# Nanobody mutants against a Chloroflexota ferredoxin subunit

Target, the non-heme iron oxygenase ferredoxin subunit from Chloroflexota bacterium: MGFRAAEAAVAAADAAASGGGSGDDFEEVADSTVVPEGEVIGVDVAGQHVVVGRVDGQVYAIGGICTHQYAELEEGGLDGEIVMCPLHDSGFNIKTGAAVRLPASTPVPTYAVKEENGKIYVGRQPAAQS

Starting binder, a nanobody (VHH): QVQLVESGGGVVQAGGSLRLSCAASGSISRISPMAWYRQAPGNVRRLVAAINSAGTRTNYEDSVRGRFTISRDNAENTVSLQMNSLKPEDTAIYYCNVKFTGLGTKVFENSWGQGTQVTVSS

In silico complex, binder last:
Amino acid sequence: MGFRAAEAAVAAADAAASGGGSGDDFEEVADSTVVPEGEVIGVDVAGQHVVVGRVDGQVYAIGGICTHQYAELEEGGLDGEIVMCPLHDSGFNIKTGAAVRLPASTPVPTYAVKEENGKIYVGRQPAAQS
Amino acid sequence: QVQLVESGGGVVQAGGSLRLSCAASGSISRISPMAWYRQAPGNVRRLVAAINSAGTRTNYEDSVRGRFTISRDNAENTVSLQMNSLKPEDTAIYYCNVKFTGLGTKVFENSWGQGTQVTVSS
């Protein structure tokens, strides 16, 4: 992918830190310490099942239900950036929500996420998907 | 704190049936799906079947579909696995799994049973 990391990081930081986003859009879900590098957890965000994982020091959040057979994705773990479904080994990119390993072919939504003062916050609304 | 009590394992001839049962008790704020996993010797533990909190959606591993039926009784917080047409390949330790959130937390936690042995002889 041809995205420059610096531009992406500035845009994400502006959206997360600017106060242009409302505090009402985010829920505190966990202490940062409960998501070690390369691990995922399942969290309840406004009644939605969401998976939060840490890759290369950064947290990401996606819909936590496999689109093939509706298994909970935190049970499959991470293989690099790919959250694995425990039932049939479907895989989803944790950064984009894209279905990248069959049999699942429909993406999961992404969620805004931020990490501040040792806490993880997840947006209540899933992000638009491409 | 959640405690799980499993029952129903044992030794059975190929083609036979067993029914596993697992009752969850303790302080539960929100209960998620309940599930059965199994672990055969030398293998990782794998999901066998899961059922959502309302009991309206079920998932099965392909090798058990049509032979195993998962069900739950929400009044008793009990999940069961009816296992029919058993094969030697079904021999494993079967584990009950419940996911839940406690009071004041949003992180789903797992509670696991101690496991119950199912042995299918040919």

The target site comprised strand residues E27–A30, I41–D44 and H49, loop residues including Q69–E72 and P86–H88, and helical E74 and E75. The binder's CDR3 initially paired its backbone with target G42 and D44 and reached the acidic patch of E72, E74 and E75, while CDR2 lay against Q69 and Y70.

All structures and changes in binding here were computed, not measured. Numbering is sequential along each chain, and mutations are always in the binder.

## 1. Positions 59 and 106

N to Q at position 59 (CDR2) with K to H at position 106 (CDR3) was predicted to be neutral. Q59 extended its hydrogen bonding from the backbone of target Q69 to Y70 and A71. H106 traded a salt bridge with target E27 for hydrogen bonds to the backbone of E28 and D44. Gains and losses may have cancelled, and the starting design remained the running best.

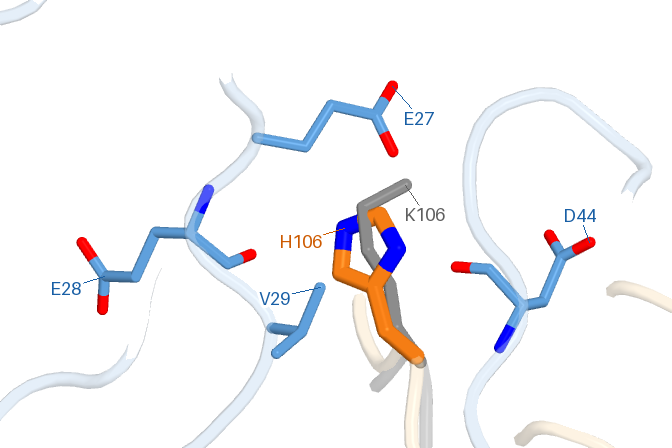
K to H at position 106 near target E27, E28, V29 and D44, with the old side chain gray, the new one orange and target residues blue. In every panel, a dashed line is a polar contact in that particular model; the text counts only contacts that most of the models share.

## 2. Positions 108 and 110

F to L at position 108 and N to S at position 110, both in CDR3, were predicted to leave binding about the same. The smaller L108 lost target D44 but still touched G42, V43 and H49, and S110 preserved the hydrogen bond to E75. Neither mutation was kept.

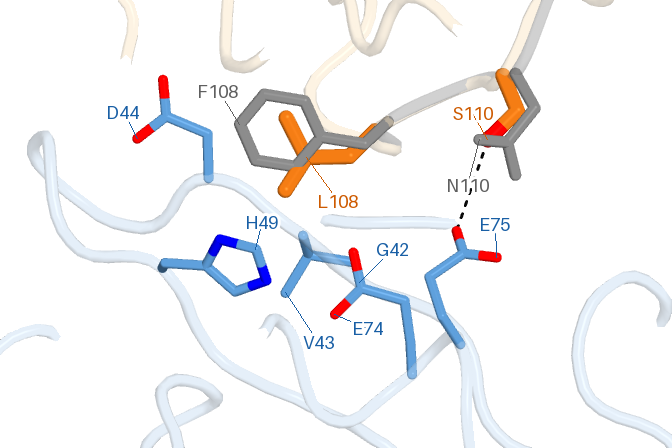
The mutations at 108 and 110 beside target G42–D44, H49 and E75.

## 3. Positions 32 and 108

S to Q at position 32 (CDR1) with F to L at position 108 was predicted to strengthen binding greatly. Neither residue at 32 touched the target steadily, but binder R30 gained packing against target A46, and binder I31 against D44 and G47. Binder N110 lost its bond to target E75. Q32 may have repositioned CDR1, though it was never tested alone. This mutant became the running best.

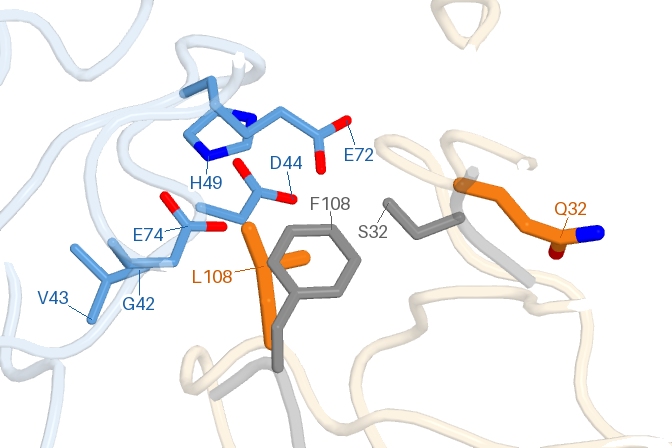
The mutations at 32 and 108, with target G42–D44 and H49.

## 4. Positions 33 and 99

P to K at position 33 (CDR1) and K to R at position 99 (CDR3) were predicted to be strongly deleterious. K33 packed against target Y70 and formed a salt bridge with E72, but R99 lost E75. The binder shifted, undoing the recent gains at its R30 and I31, which may have outweighed the new charge pair. Both mutations were dropped.

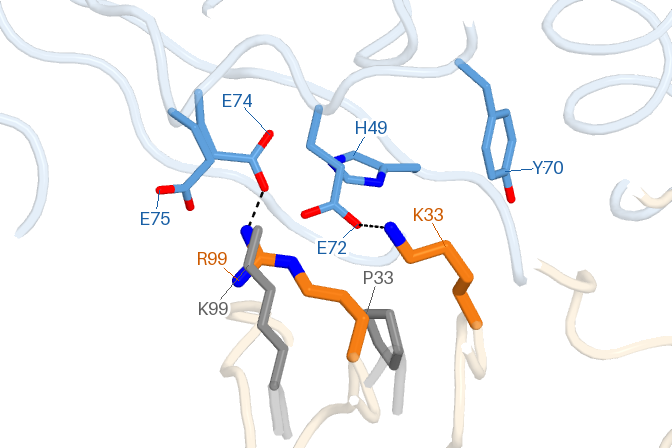
The mutations at 33 and 99 near target Y70, E72, E74 and E75.

## 5. Positions 105 and 108

A large predicted weakening of binding followed T to S at position 105 (CDR3) with L to F at position 108. T105 had only grazed target V29, and S105 had no steady contact. F108 regained target D44, but the binder moved and again lost the new CDR1 packing, a possible cause. The running best stood.

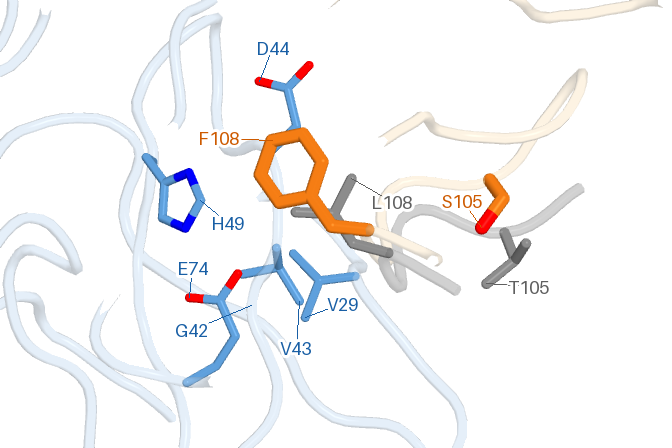
The mutations at 105 and 108 beside target V29, G42–D44 and H49.

## 6. Positions 31, 99 and 108

I to L at position 31 (CDR1), K to R at position 99 and L to F at position 108 were predicted to impair binding severely. I31 had rested against target D44 and G47–H49. The mutant could not be placed reliably, so contacts could not explain the result, and it was discarded.

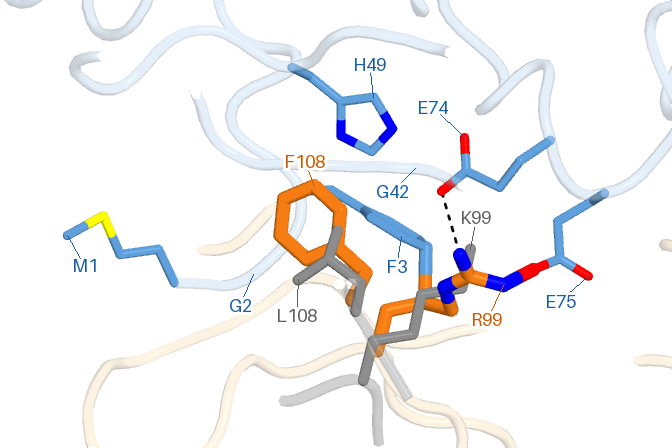
The mutations at 99 and 108, with target M1–F3, G42, H49, E74 and E75.

## 7. Positions 33, 59 and 99

P to K at position 33, N to G at position 59 and K to R at position 99 were predicted to improve binding. K33 formed a salt bridge with target E75, and R99 paired with E72, E74 and E75. G59 gave up a hydrogen bond to the backbone of target Y70, but binder A50 and N52 now packed against that tyrosine, and binder Y37 bonded to target E75.

Only G59 separated this mutant from mutant 4, so it made the difference in this background, perhaps by leaving room for Y70 to settle against CDR2. This became the running best.

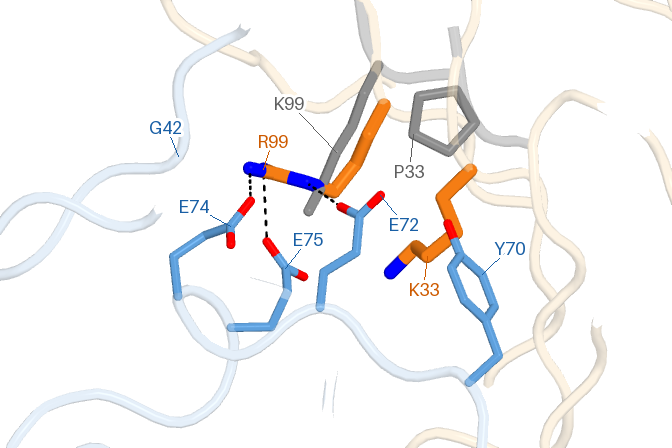
The mutations at 33 and 99 near target G42, Y70, E72, E74 and E75.

## 8. Positions 99, 106 and 108

Binding was predicted to diminish with R to K at position 99, K to R at position 106 and L to S at position 108. K99 kept the salt bridges but stopped packing against target E74 and E75. R106 added a salt bridge to target D44, while S108 hydrogen-bonded to the G42 backbone and lost H49. The added polar contacts apparently did not repay the lost packing, and nothing was kept.

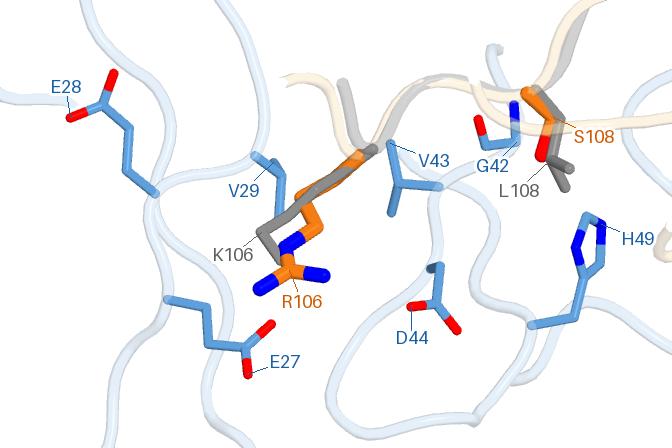
The mutations at 106 and 108 beside target E27–V29, G42–D44 and H49.

## 9. Positions 58, 59 and 106

T to N at position 58 (CDR2), G to Y at position 59 and K to N at position 106 were predicted to weaken binding sharply. N58 lost the backbone pairing with target Y70, against which Y59 now packed. N106 reduced the salt bridge with target E27 to a hydrogen bond. The binder shifted, possibly crowded by the new ring, and its K33 and Y37 let go of target E75. The running best was unchanged.

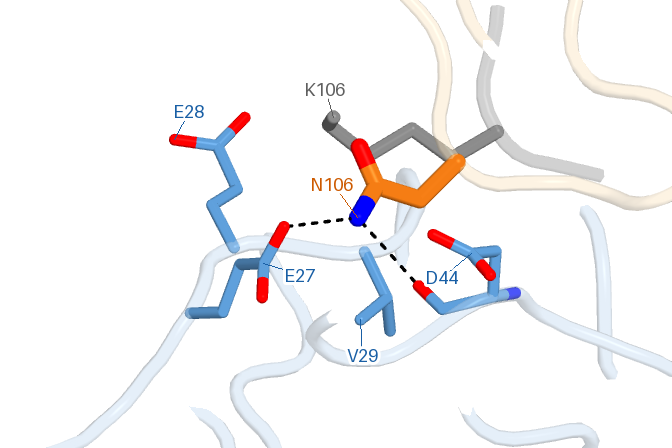
K to N at position 106 near target E27–V29 and D44.

## 10. Positions 57 and 99

R to K at position 57 (CDR2) together with R to K at position 99 was predicted to be deleterious. K57 still lay against target Y70 and K99 retained the salt bridges, but its packing moved from E74 and E75 to E72. Binder K33 and Y37 also lost target E75, suggesting that conserving charge was not enough to preserve this network. Both arginines stayed.

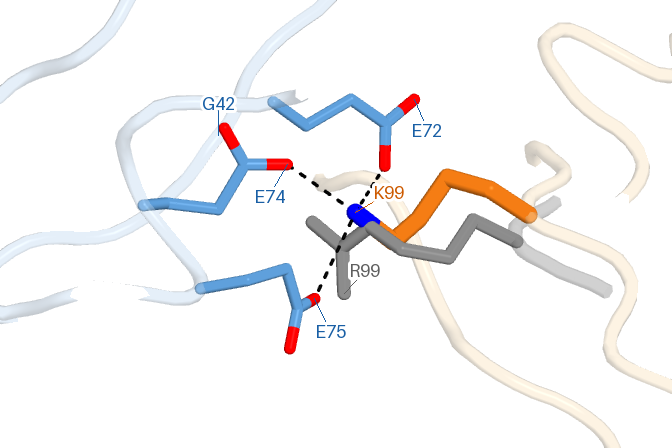
R to K at position 99 near target G42, E72, E74 and E75.

## 11. Positions 57, 59 and 108

R to E at position 57, G to A at position 59 and L to F at position 108 were predicted to diminish binding greatly. F108 gained target V43 and D44, and A59 packed against Y70, but E57 scarcely reached that ring. The binder moved, and its T58 and Y60 lost backbone hydrogen bonds with target Y70 and Q69. Negative charge near an acidic surface, or the added methyl at 59, may have displaced CDR2. The mutant was set aside.

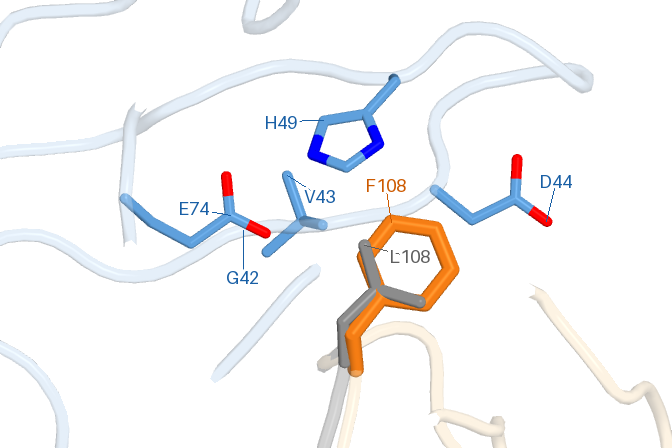
L to F at position 108 beside target G42–D44 and H49.

## 12. Positions 50 and 107

A to G at position 50 (CDR2) and V to A at position 107 (CDR3) were predicted to impair binding greatly. A50 had packed against target Y70 and V107 against I41, whereas their smaller replacements only brushed the surface. Lost hydrophobic contact was the likely cost, and neither was kept.

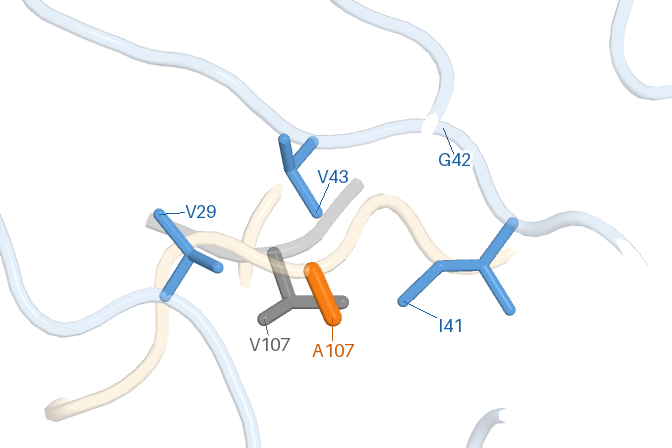
V to A at position 107 near target V29 and I41–V43, with the old binder superimposed on the new pose.

## 13. Positions 99 and 108

R to S at position 99 with L to F at position 108 was predicted to boost binding. S99 replaced the arginine's salt bridges with a hydrogen bond to target E72, which binder K33 now paired with alongside E75. F108 added packing against target V43 and D44, and binder R57 bonded to the backbone of target C66. With K33 serving the acidic patch, a charge at 99 may have been dispensable. Both mutations entered the running best.

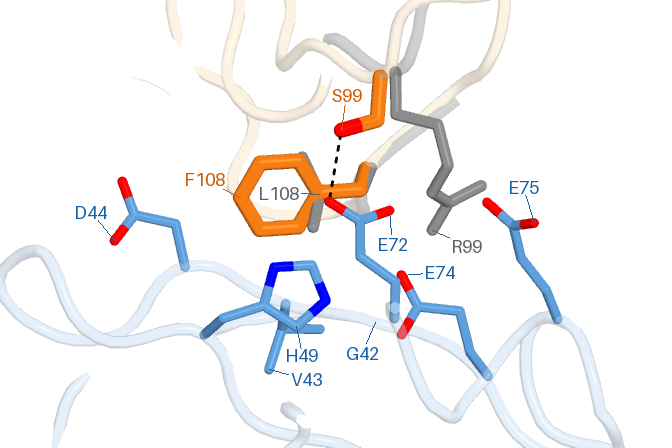
The mutations at 99 and 108 near target G42–D44, H49, E72, E74 and E75.

## 14. Positions 50, 57 and 108

A to S at position 50, R to K at position 57 and F to N at position 108 were predicted to weaken binding. S50 gained a hydrogen bond to the backbone of target Y70, while K57 lost the one to C66. N108 bonded to target H49, E72 and E74 but left V43 and D44. Since polar groups must shed water to form such bonds, they may have been a poor exchange for packing. None was carried forward.

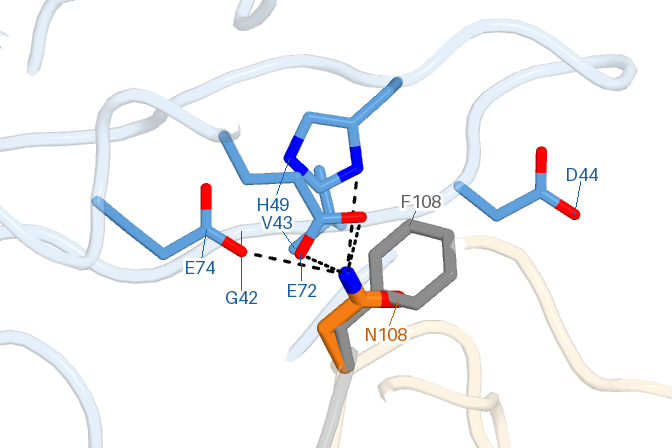
F to N at position 108 among target G42–D44, H49, E72 and E74.

## 15. Positions 33 and 99

Predicted binding diminished with K to P at position 33 and S to R at position 99. P33 still touched target Y70 and E72 but could form no salt bridges. R99 paired with E72, E74 and E75, yet binder Y37 lost its bond to target E75. The positive charge seemed better placed at 33, and the running best held.

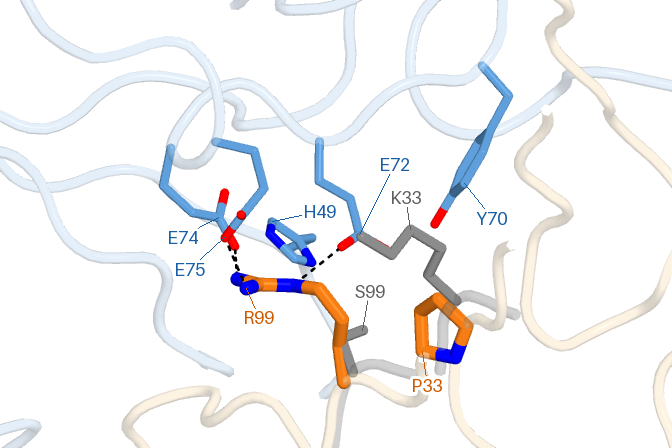
The mutations at 33 and 99 near target Y70, E72, E74 and E75.

## 16. Positions 33 and 59

K to A at position 33 with G to M at position 59 was predicted to be highly deleterious. A33 lost the salt bridges and hardly touched target E72, while M59 packed against L87. The binder shifted, pulling its A50 and N52 off target Y70. Lost charge, added bulk or both could have been responsible, and neither mutation was kept.

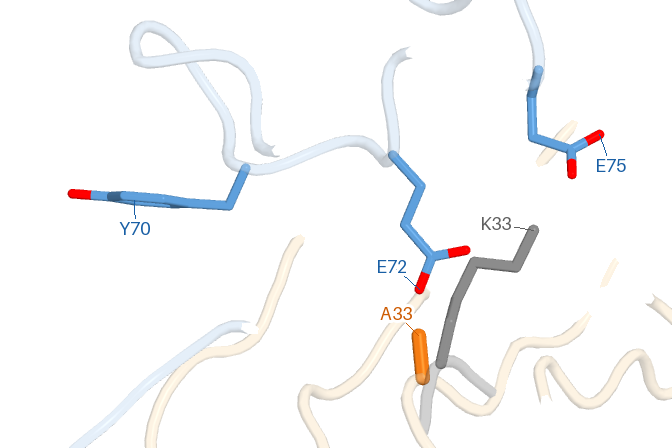
K to A at position 33 near target Y70, E72 and E75.

## The overall best and what the predictions favored

Mutant 13 was the overall best: QVQLVESGGGVVQAGGSLRLSCAASGSISRIQKMAWYRQAPGNVRRLVAAINSAGTRTGYEDSVRGRFTISRDNAENTVSLQMNSLKPEDTAIYYCNVSFTGLGTKVFENSWGQGTQVTVSS

It differed from the start by Q32, K33, G59 and S99. Its interface was confidently modelled, and it was predicted to bind far more strongly.

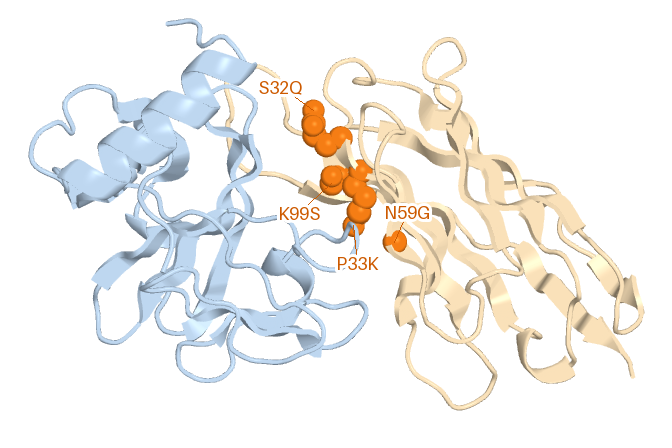
The final complex, with the target pale blue, the binder pale orange and side chains that differ from the start as orange spheres.

Along the target's strands, the predictions favored CDR3 backbone pairing with G42 and D44, supported by binder K106 facing target E27, V107 against target I41, and a large hydrophobic residue at 108. Leucine and phenylalanine each served there, depending on the background. Binder Q32 accompanied a large gain without steady contact of its own.

At target Y70, they favored packing from binder A50, N52 and R57, backbone hydrogen bonds from T58 and Y60 to the target loop, and glycine at 59. At target E72 and E75, the preferred arrangement was binder K33, helped by Y37 and a small polar S99.

The predictions argued against restoring a side chain at 59, removing the charge at 33, replacing R57, shrinking 50 and 107, or making 108 polar, although each was tested only alongside other mutations.